The target was cytidine deaminase from Methanospirillum lacunae: MPDQVSIEAQNNSYCPYSHFKVGAALLTANGAVFTGANVENVIYGSSVTAAEVAVYKAVSEGEQTFSAIAVMSSGGDFAYPCGSDRQKISEFGLDTRVVVSNGSEMKVTTIRDLLPNSFGPTDLA

The starting binder was a 118-residue nanobody: QVQLVESGGGLVRPGGSLRLSCAASGSISGLLSEGWYRQAPGKQRELVARIFIDGTTNYADSVKGRFTISRDNAKNAVYLQMNSLKPEDTAVYYCNALLVGRPLRLYWGQGTQVTVSS

Modelled complex:
């Protein structure tokens, strides 16, 4: 068993339009790690985010309880999950940690903090 | 780099207690979580307990109420207090640490044997 495992999921990104590589690592309650990278489409509504890929991989493998999702970017800016991703992650719990890193700095919050009460029935679930 | 060194394993009778320690050396910048996993012969490694930097914890269902994970930030050490030990707790216990950065890094210790036998 290796004494160190390095994960750079963003390197598997398909981002020919934005050139912005994003990776995600989803840590489940059972201790598994699922990775994802963004996959862009020329029609942006058909693009999928790194976080979506990681969540979908975990769920398709039977893991539905999440402890944390880390989002990594290739640039100097943090890549927070978008509102749609926050909603998708929230389906499996509001206490899931969201960890964002630009490669040198880390910030930690929760889905609960990123998806606060607002107008609309989905914001009160 | 980070090195993790476990200690506290051993042989104990059913119903007994052990306390595992995991000391980290090196820079822990970006530390998100630390945990204990175990692997019995012929079985897959499984999460036993995890503690996040915000102090919250997760436990495997099989150890809830019996095991407690804690962290001493001053010593860069994480502990697993194991009470009411059962033969099925017999395994090699591994400490790990997850550091967020580029790359995201998952470090493992060498393991310490815990044997619960009458």
């Amino acid at each position: 068993m290796p004494d160190q495992v390095s994960i750079e999921a963003q390197n598997n990104s398909y981002c020919p339009y934005s050139h912005f590589k994003v990776g995600a690592a989803l840590l489940t309650a059972n201790g598994a790690v699922f990775t994802g990278a963004n996959v862009e489409n020329v029609i942006y509504g058909s693009s999928v985010t790194a976080a979506e890929v990681a969540v979908y991989k975990a769920v398709s493998e039977g893991e539905q309880t999440f402890s944390a999702i880390a989002v990594m970017s290739s640039g100097g800016d943090f890549a927070y999950p978008c509102g749609s991703d926050r909603q998708k992650i929230s389906e499996f719990g509001l206490d899931t940690r969201v960890v964002v890193s630009n490669g040198s700095e880390m910030k930690v919050t929760t889905i609960r903090d990123l998806l606060p009460n607002s107008f609309g029935p989905t914001d009160l679930a | 780099q980070v090195q993790l060194v476990e200690s506290g394993g051993g042989l104990v009778r059913p119903g007994g207690s052990l306390r595992l320690s995991c000391a980290a050396s090196g820079s822990i910048s970006g530390l998100l979580s630390e945990g204990w996993y175990r692997q019995a012969p012929g079985k897959q490694r499984e999460l036993v307990a995890r503690i996040f930097i915000d102090g919250t914890t997760n436990y495997a269902d099989s150890v809830k109420g019996r095991f407690t994970i804690s962290r001493d930030n001053a010593k860069n050490a994480v502990y697993l207090q194991m009470n009411s030990l059962k033969p099925e707790d017999t395994a090699v216990y591994y400490c790990n640490a997850l550091l967020v950065g580029r790359p995201l890094r998952l470090y493992w210790g060498q393991g310490t044997q815990v044997t619960v036998s009458s």

The site lay mostly on target strands. The nanobody's CDR3 and the framework just after it paired backbone to backbone with target D3, V5 and I7, while CDR3 side chains covered hydrophobic target residues including I7, L27, M72 and V99. CDR2 met a more polar patch around target S67 and R97.

Numbering is sequential along each chain, not by an antibody scheme. All structures and effects on binding were computed, so they are plausible estimates rather than measurements. Each variant was built on, and compared with, the best design so far, called the current lead; edits always refer to the binder.

With F52W+R102L, the modelled interface deteriorated. Binder F52 in CDR2 had rested against target L27, S67 and R97, and binder R102 in CDR3 had hydrogen-bonded to the backbone of target S73 and S74. The variant could not be placed reliably, and neither edit could be blamed separately.

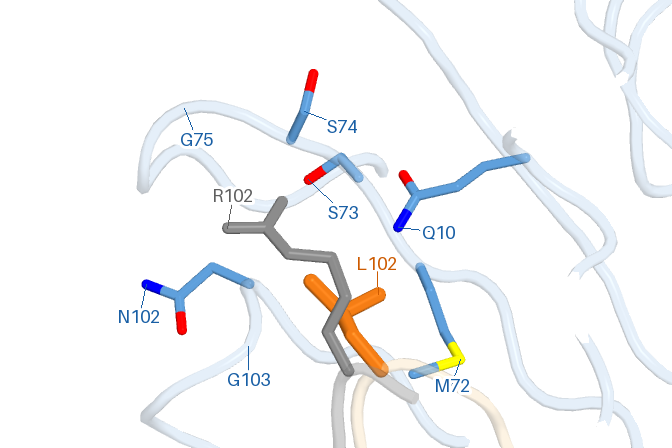
R102L is shown near target M72, S73 and S74, with the old side chain gray, the new one orange and target residues blue. Each close-up shows one of several predicted models, with close polar atoms joined by dashes; the discussion ignores those that don't recur across predictions.

F52S alone made the modelled interface deteriorate sharply. No dependable binding geometry emerged. Serine is small and polar, so it probably could not replace the broad surface that phenylalanine had laid against target L27, S67 and R97.

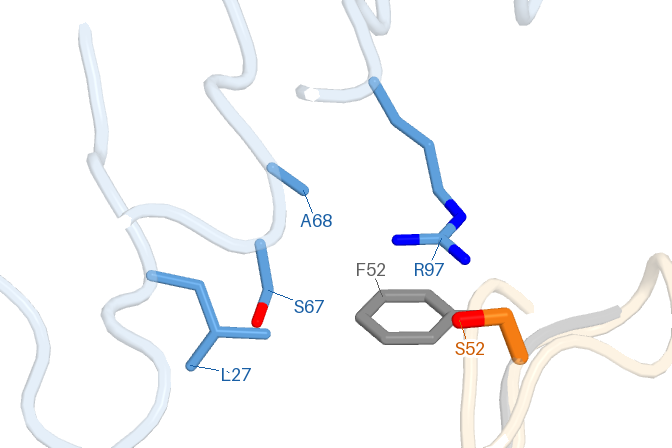
F52S is overlaid on the earlier design's pose, beside target L27, S67 and R97.

N58E+L106I improved the modelled interface greatly and became the current lead. In CDR2, E58 kept the asparagine's hydrogen bond to target S67 and added a salt bridge to target R97. In CDR3, I106 preserved the backbone pairing with target V5, and P103 gained contact with target I7. The new charge pair was the likeliest explanation, although the edits were not tested separately.

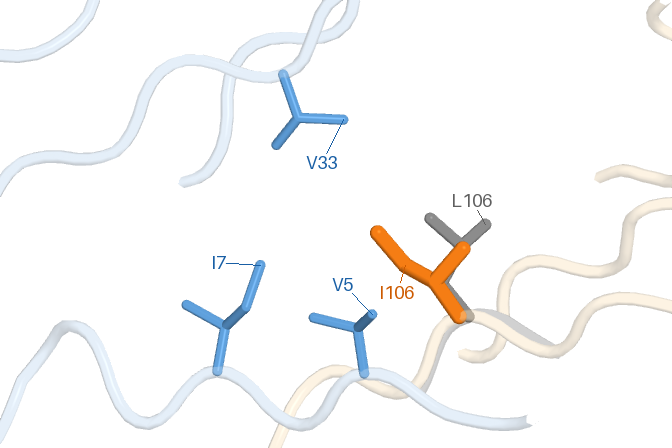
L106I is shown with target V5, I7 and V33.

The modelled interface deteriorated with F52I+T56S. In CDR2, I52 still touched target R97 and S56 still hydrogen-bonded to it. Neighbouring binder residues gained some packing, but binder L32 and V100 lost contact with target V99. The smaller side chains may have shifted how the nanobody sat.

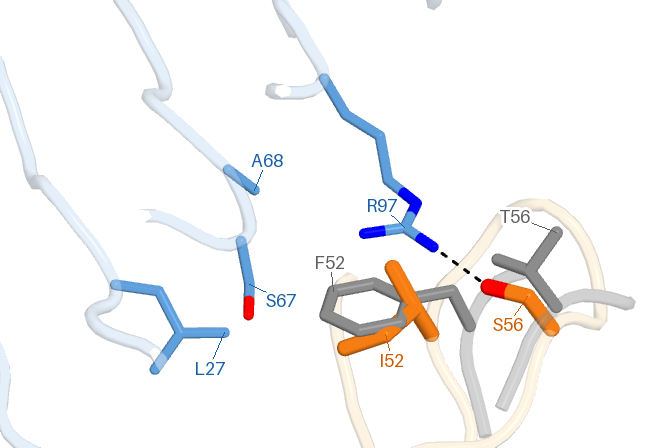
F52I+T56S is shown with target L27, S67, A68 and R97.

L98Q, in CDR3, caused the modelled interface to deteriorate severely. Glutamine lay against target L27 as leucine had, but binder R50 lost its hydrogen bonds to target S67 and the T28 backbone. A polar amide presumably suited this hydrophobic spot poorly and disturbed the bonding nearby.

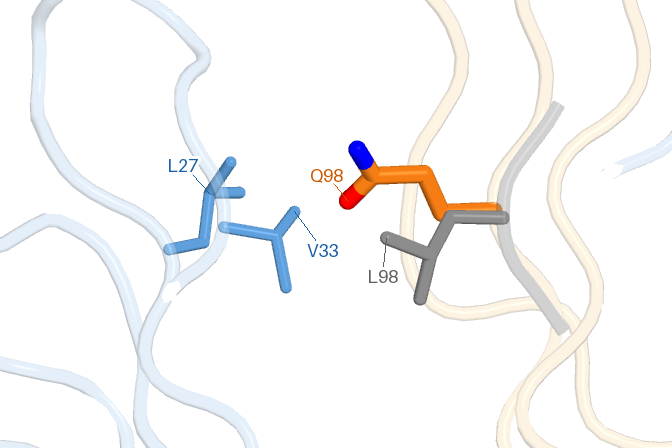
L98Q is shown beside target L27 and V33.

After G101H, also in CDR3, the modelled interface deteriorated. Glycine had only grazed target M72 and S101, and histidine did little more, also brushing target G103. The contacts did not explain the result.

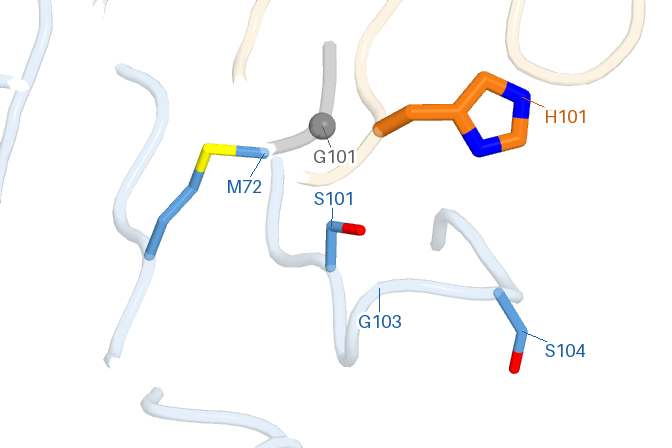
G101H is shown near target M72, S101 and G103.

R102Y left the modelled interface essentially unchanged, and the edit was not kept. In the current lead, the arginine lay against target Q10 and S74. Tyrosine retained only the Q10 contact, while binder Q1 gained a hydrogen bond to target Q4. A positive charge at this position therefore seemed dispensable.

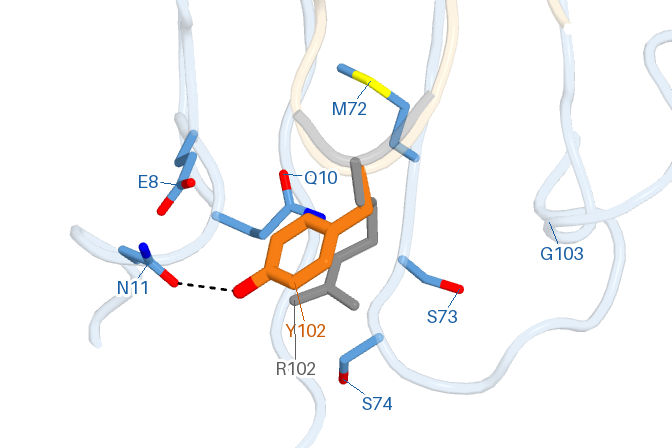
R102Y is shown with target Q10, S73 and S74.

With T56P, the modelled interface deteriorated. The threonine's hydrogen bond to target R97 gave way to simple packing, and binder R102 lost contact with target Q10. Proline has no hydroxyl and restricts the backbone, and either property could have mattered in CDR2.

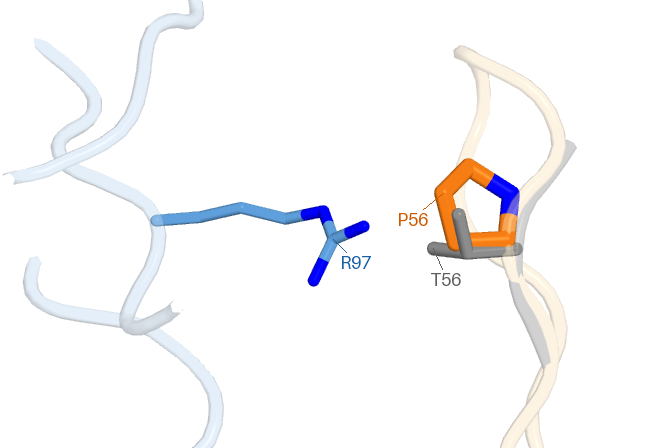
T56P is shown beside target R97.

I106W made the modelled interface deteriorate. Tryptophan kept the backbone pairing with target V5 and reached target V33, but binder W108 exchanged its pairing with target D3 for a hydrogen bond to target Q4. The bulky ring may have displaced the end of the paired segment, a cost that a new bond from binder R102 to target G75 apparently did not offset.

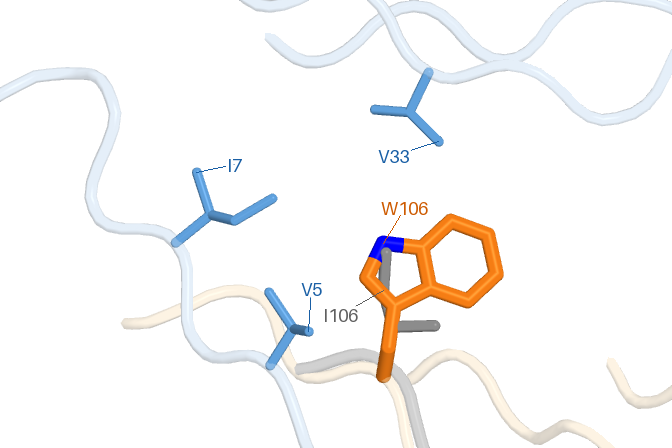
I106W is shown with target V5, I7 and V33.

The modelled interface deteriorated steeply with T56V+L104Y. Valine touched target R97 but lost the threonine's hydrogen bond. In CDR3, tyrosine kept the leucine's backbone pairing and packing with target I7, reached target A25, A70 and M72, and hydrogen-bonded to the A70 backbone. Extra contacts were no guarantee of a better fit: crowding by the ring, the lost CDR2 bond, or both may have outweighed them.

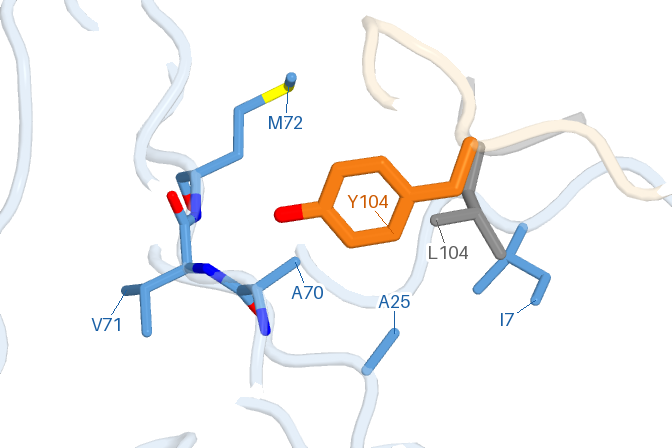
L104Y is shown among target I7, A25, A70 and M72.

For R102H+L104M, the modelled interface deteriorated. Histidine lay against target M72 and S73, whereas arginine had met Q10 and S74. Methionine kept the contacts with target I7 and added A25, while binder I106 replaced P103 against target I7. The loop seemed to have settled less favorably, though which edit was responsible remained unclear.

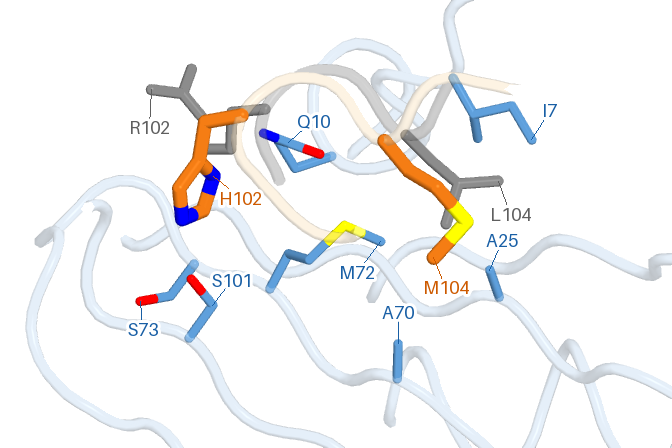
R102H+L104M is shown with target I7, Q10, A25, M72 and S73.

P103G improved the modelled interface and was carried into the current lead. This CDR3 proline had rested on target S6, I7 and E8, whereas glycine made only glancing contact. However, the backbones of binder G101 and R102 gained hydrogen bonds to target S101 and Q10, respectively, and binder L104 reached target V33. Binder R102 gave up its packing on target Q10 and S74. Glycine's flexibility plausibly let its neighbours sit better.

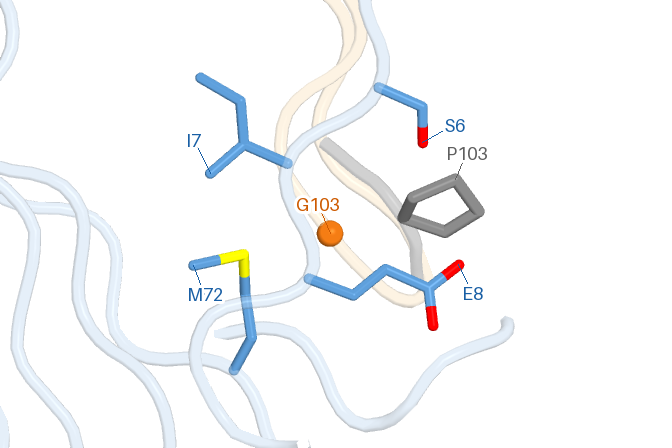
P103G is shown with target S6, I7, E8 and M72.

R50Y+D54A brought a large deterioration in the modelled interface. In CDR2, tyrosine kept a hydrogen bond to target S67 and leaned on target L27, but lost the arginine's bond to the target T28 backbone. Alanine removed the aspartate's salt bridge to target R97, and binder E58 also lost its links to target S67 and R97. Together, the edits appeared to unravel the polar network.

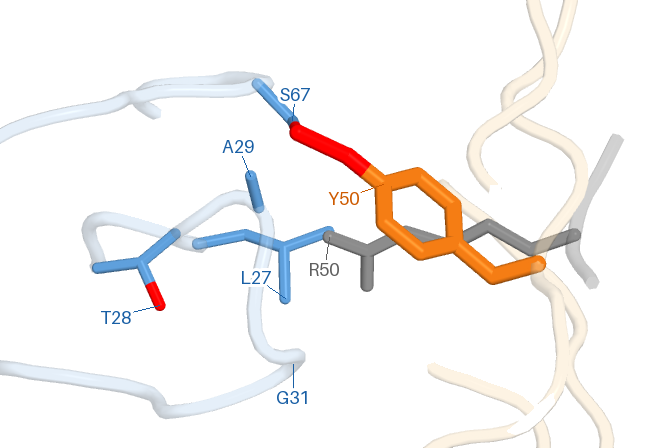
R50Y is shown with target L27, T28 and S67.

With F52E+R105F, the modelled interface deteriorated heavily. Binder F52 had lain against target S67 and R97, while R105 in CDR3 had only skimmed target V5 and S6. The variant's placement was too uncertain to read new contacts. Glutamate might seem a natural partner for target R97, but the F52S result suggested that losing the ring was costly.

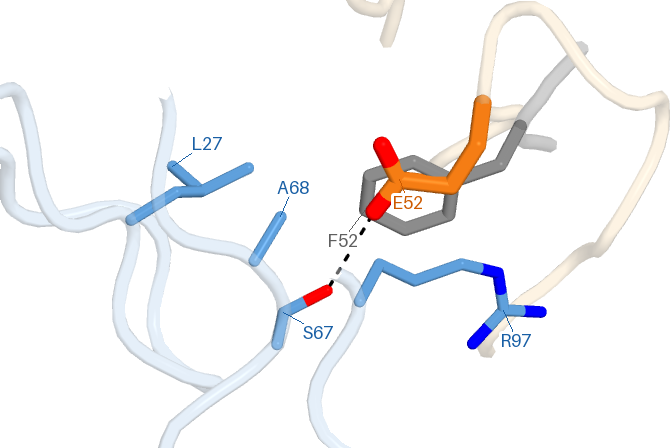
F52E is shown near target L27, S67 and R97.

L104F on its own made the modelled interface deteriorate greatly. Phenylalanine kept the backbone pairing with target I7 but no longer packed against it, contacting target L27 and A70 as well as A25 and V33. Binder V100 lost its hold on target A70 and M72. The ring was probably too bulky for a surface shared with V100, consistent with the variant containing L104Y.

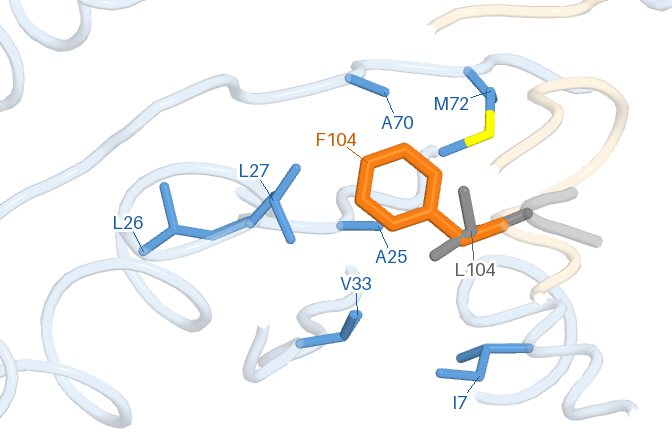
L104F is shown among target I7, A25, L27, V33 and A70.

The modelled interface deteriorated with E58F+R102K. Phenylalanine touched target A29 but gave up the glutamate's bonds to target S67 and R97, and binder R50 lost its hydrogen bonds to target T28 and S67. Lysine preserved the backbone bond to target Q10 and added contact with target G103, so the CDR2 losses seemed the likelier cause, though this was not isolated.

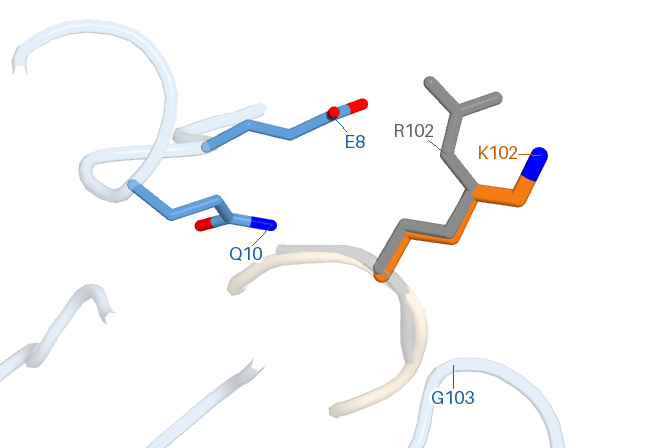
R102K is shown with target E8, Q10 and G103.

The best design overall carried N58E+P103G+L106I, and its confidently modelled interface was greatly improved over the start: QVQLVESGGGLVRPGGSLRLSCAASGSISGLLSEGWYRQAPGKQRELVARIFIDGTTEYADSVKGRFTISRDNAKNAVYLQMNSLKPEDTAVYYCNALLVGRGLRIYWGQGTQVTVSS

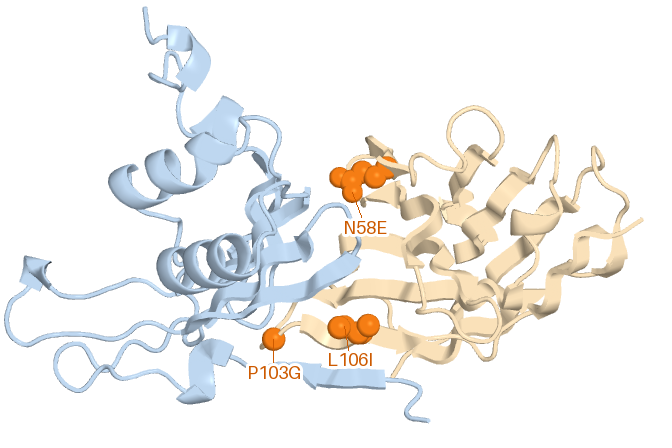
The whole final complex is shown with the target pale blue, the binder pale orange and the side chains that differ from the start as orange spheres.

Against this target, the predictions favored a polar CDR2 network: acidic side chains at binder positions 54 and 58 facing target R97, threonine at 56 hydrogen-bonding to the same arginine, and binder R50 reaching target T28 and S67. Within that network, phenylalanine was preferred at binder position 52.

In CDR3, they favored moderately sized aliphatic residues, L98, V100 and L104, over the target's hydrophobic strands, with binder L104, I106 and framework W108 pairing with the backbone of target I7, V5 and D3. Glycine suited binder positions 101 and 103, while 102 tolerated tyrosine. The predictions argued against aromatic bulk at binder positions 104 and 106, a polar side chain at 52 or 98, and trading CDR2 hydrogen bonds or salt bridges for packing.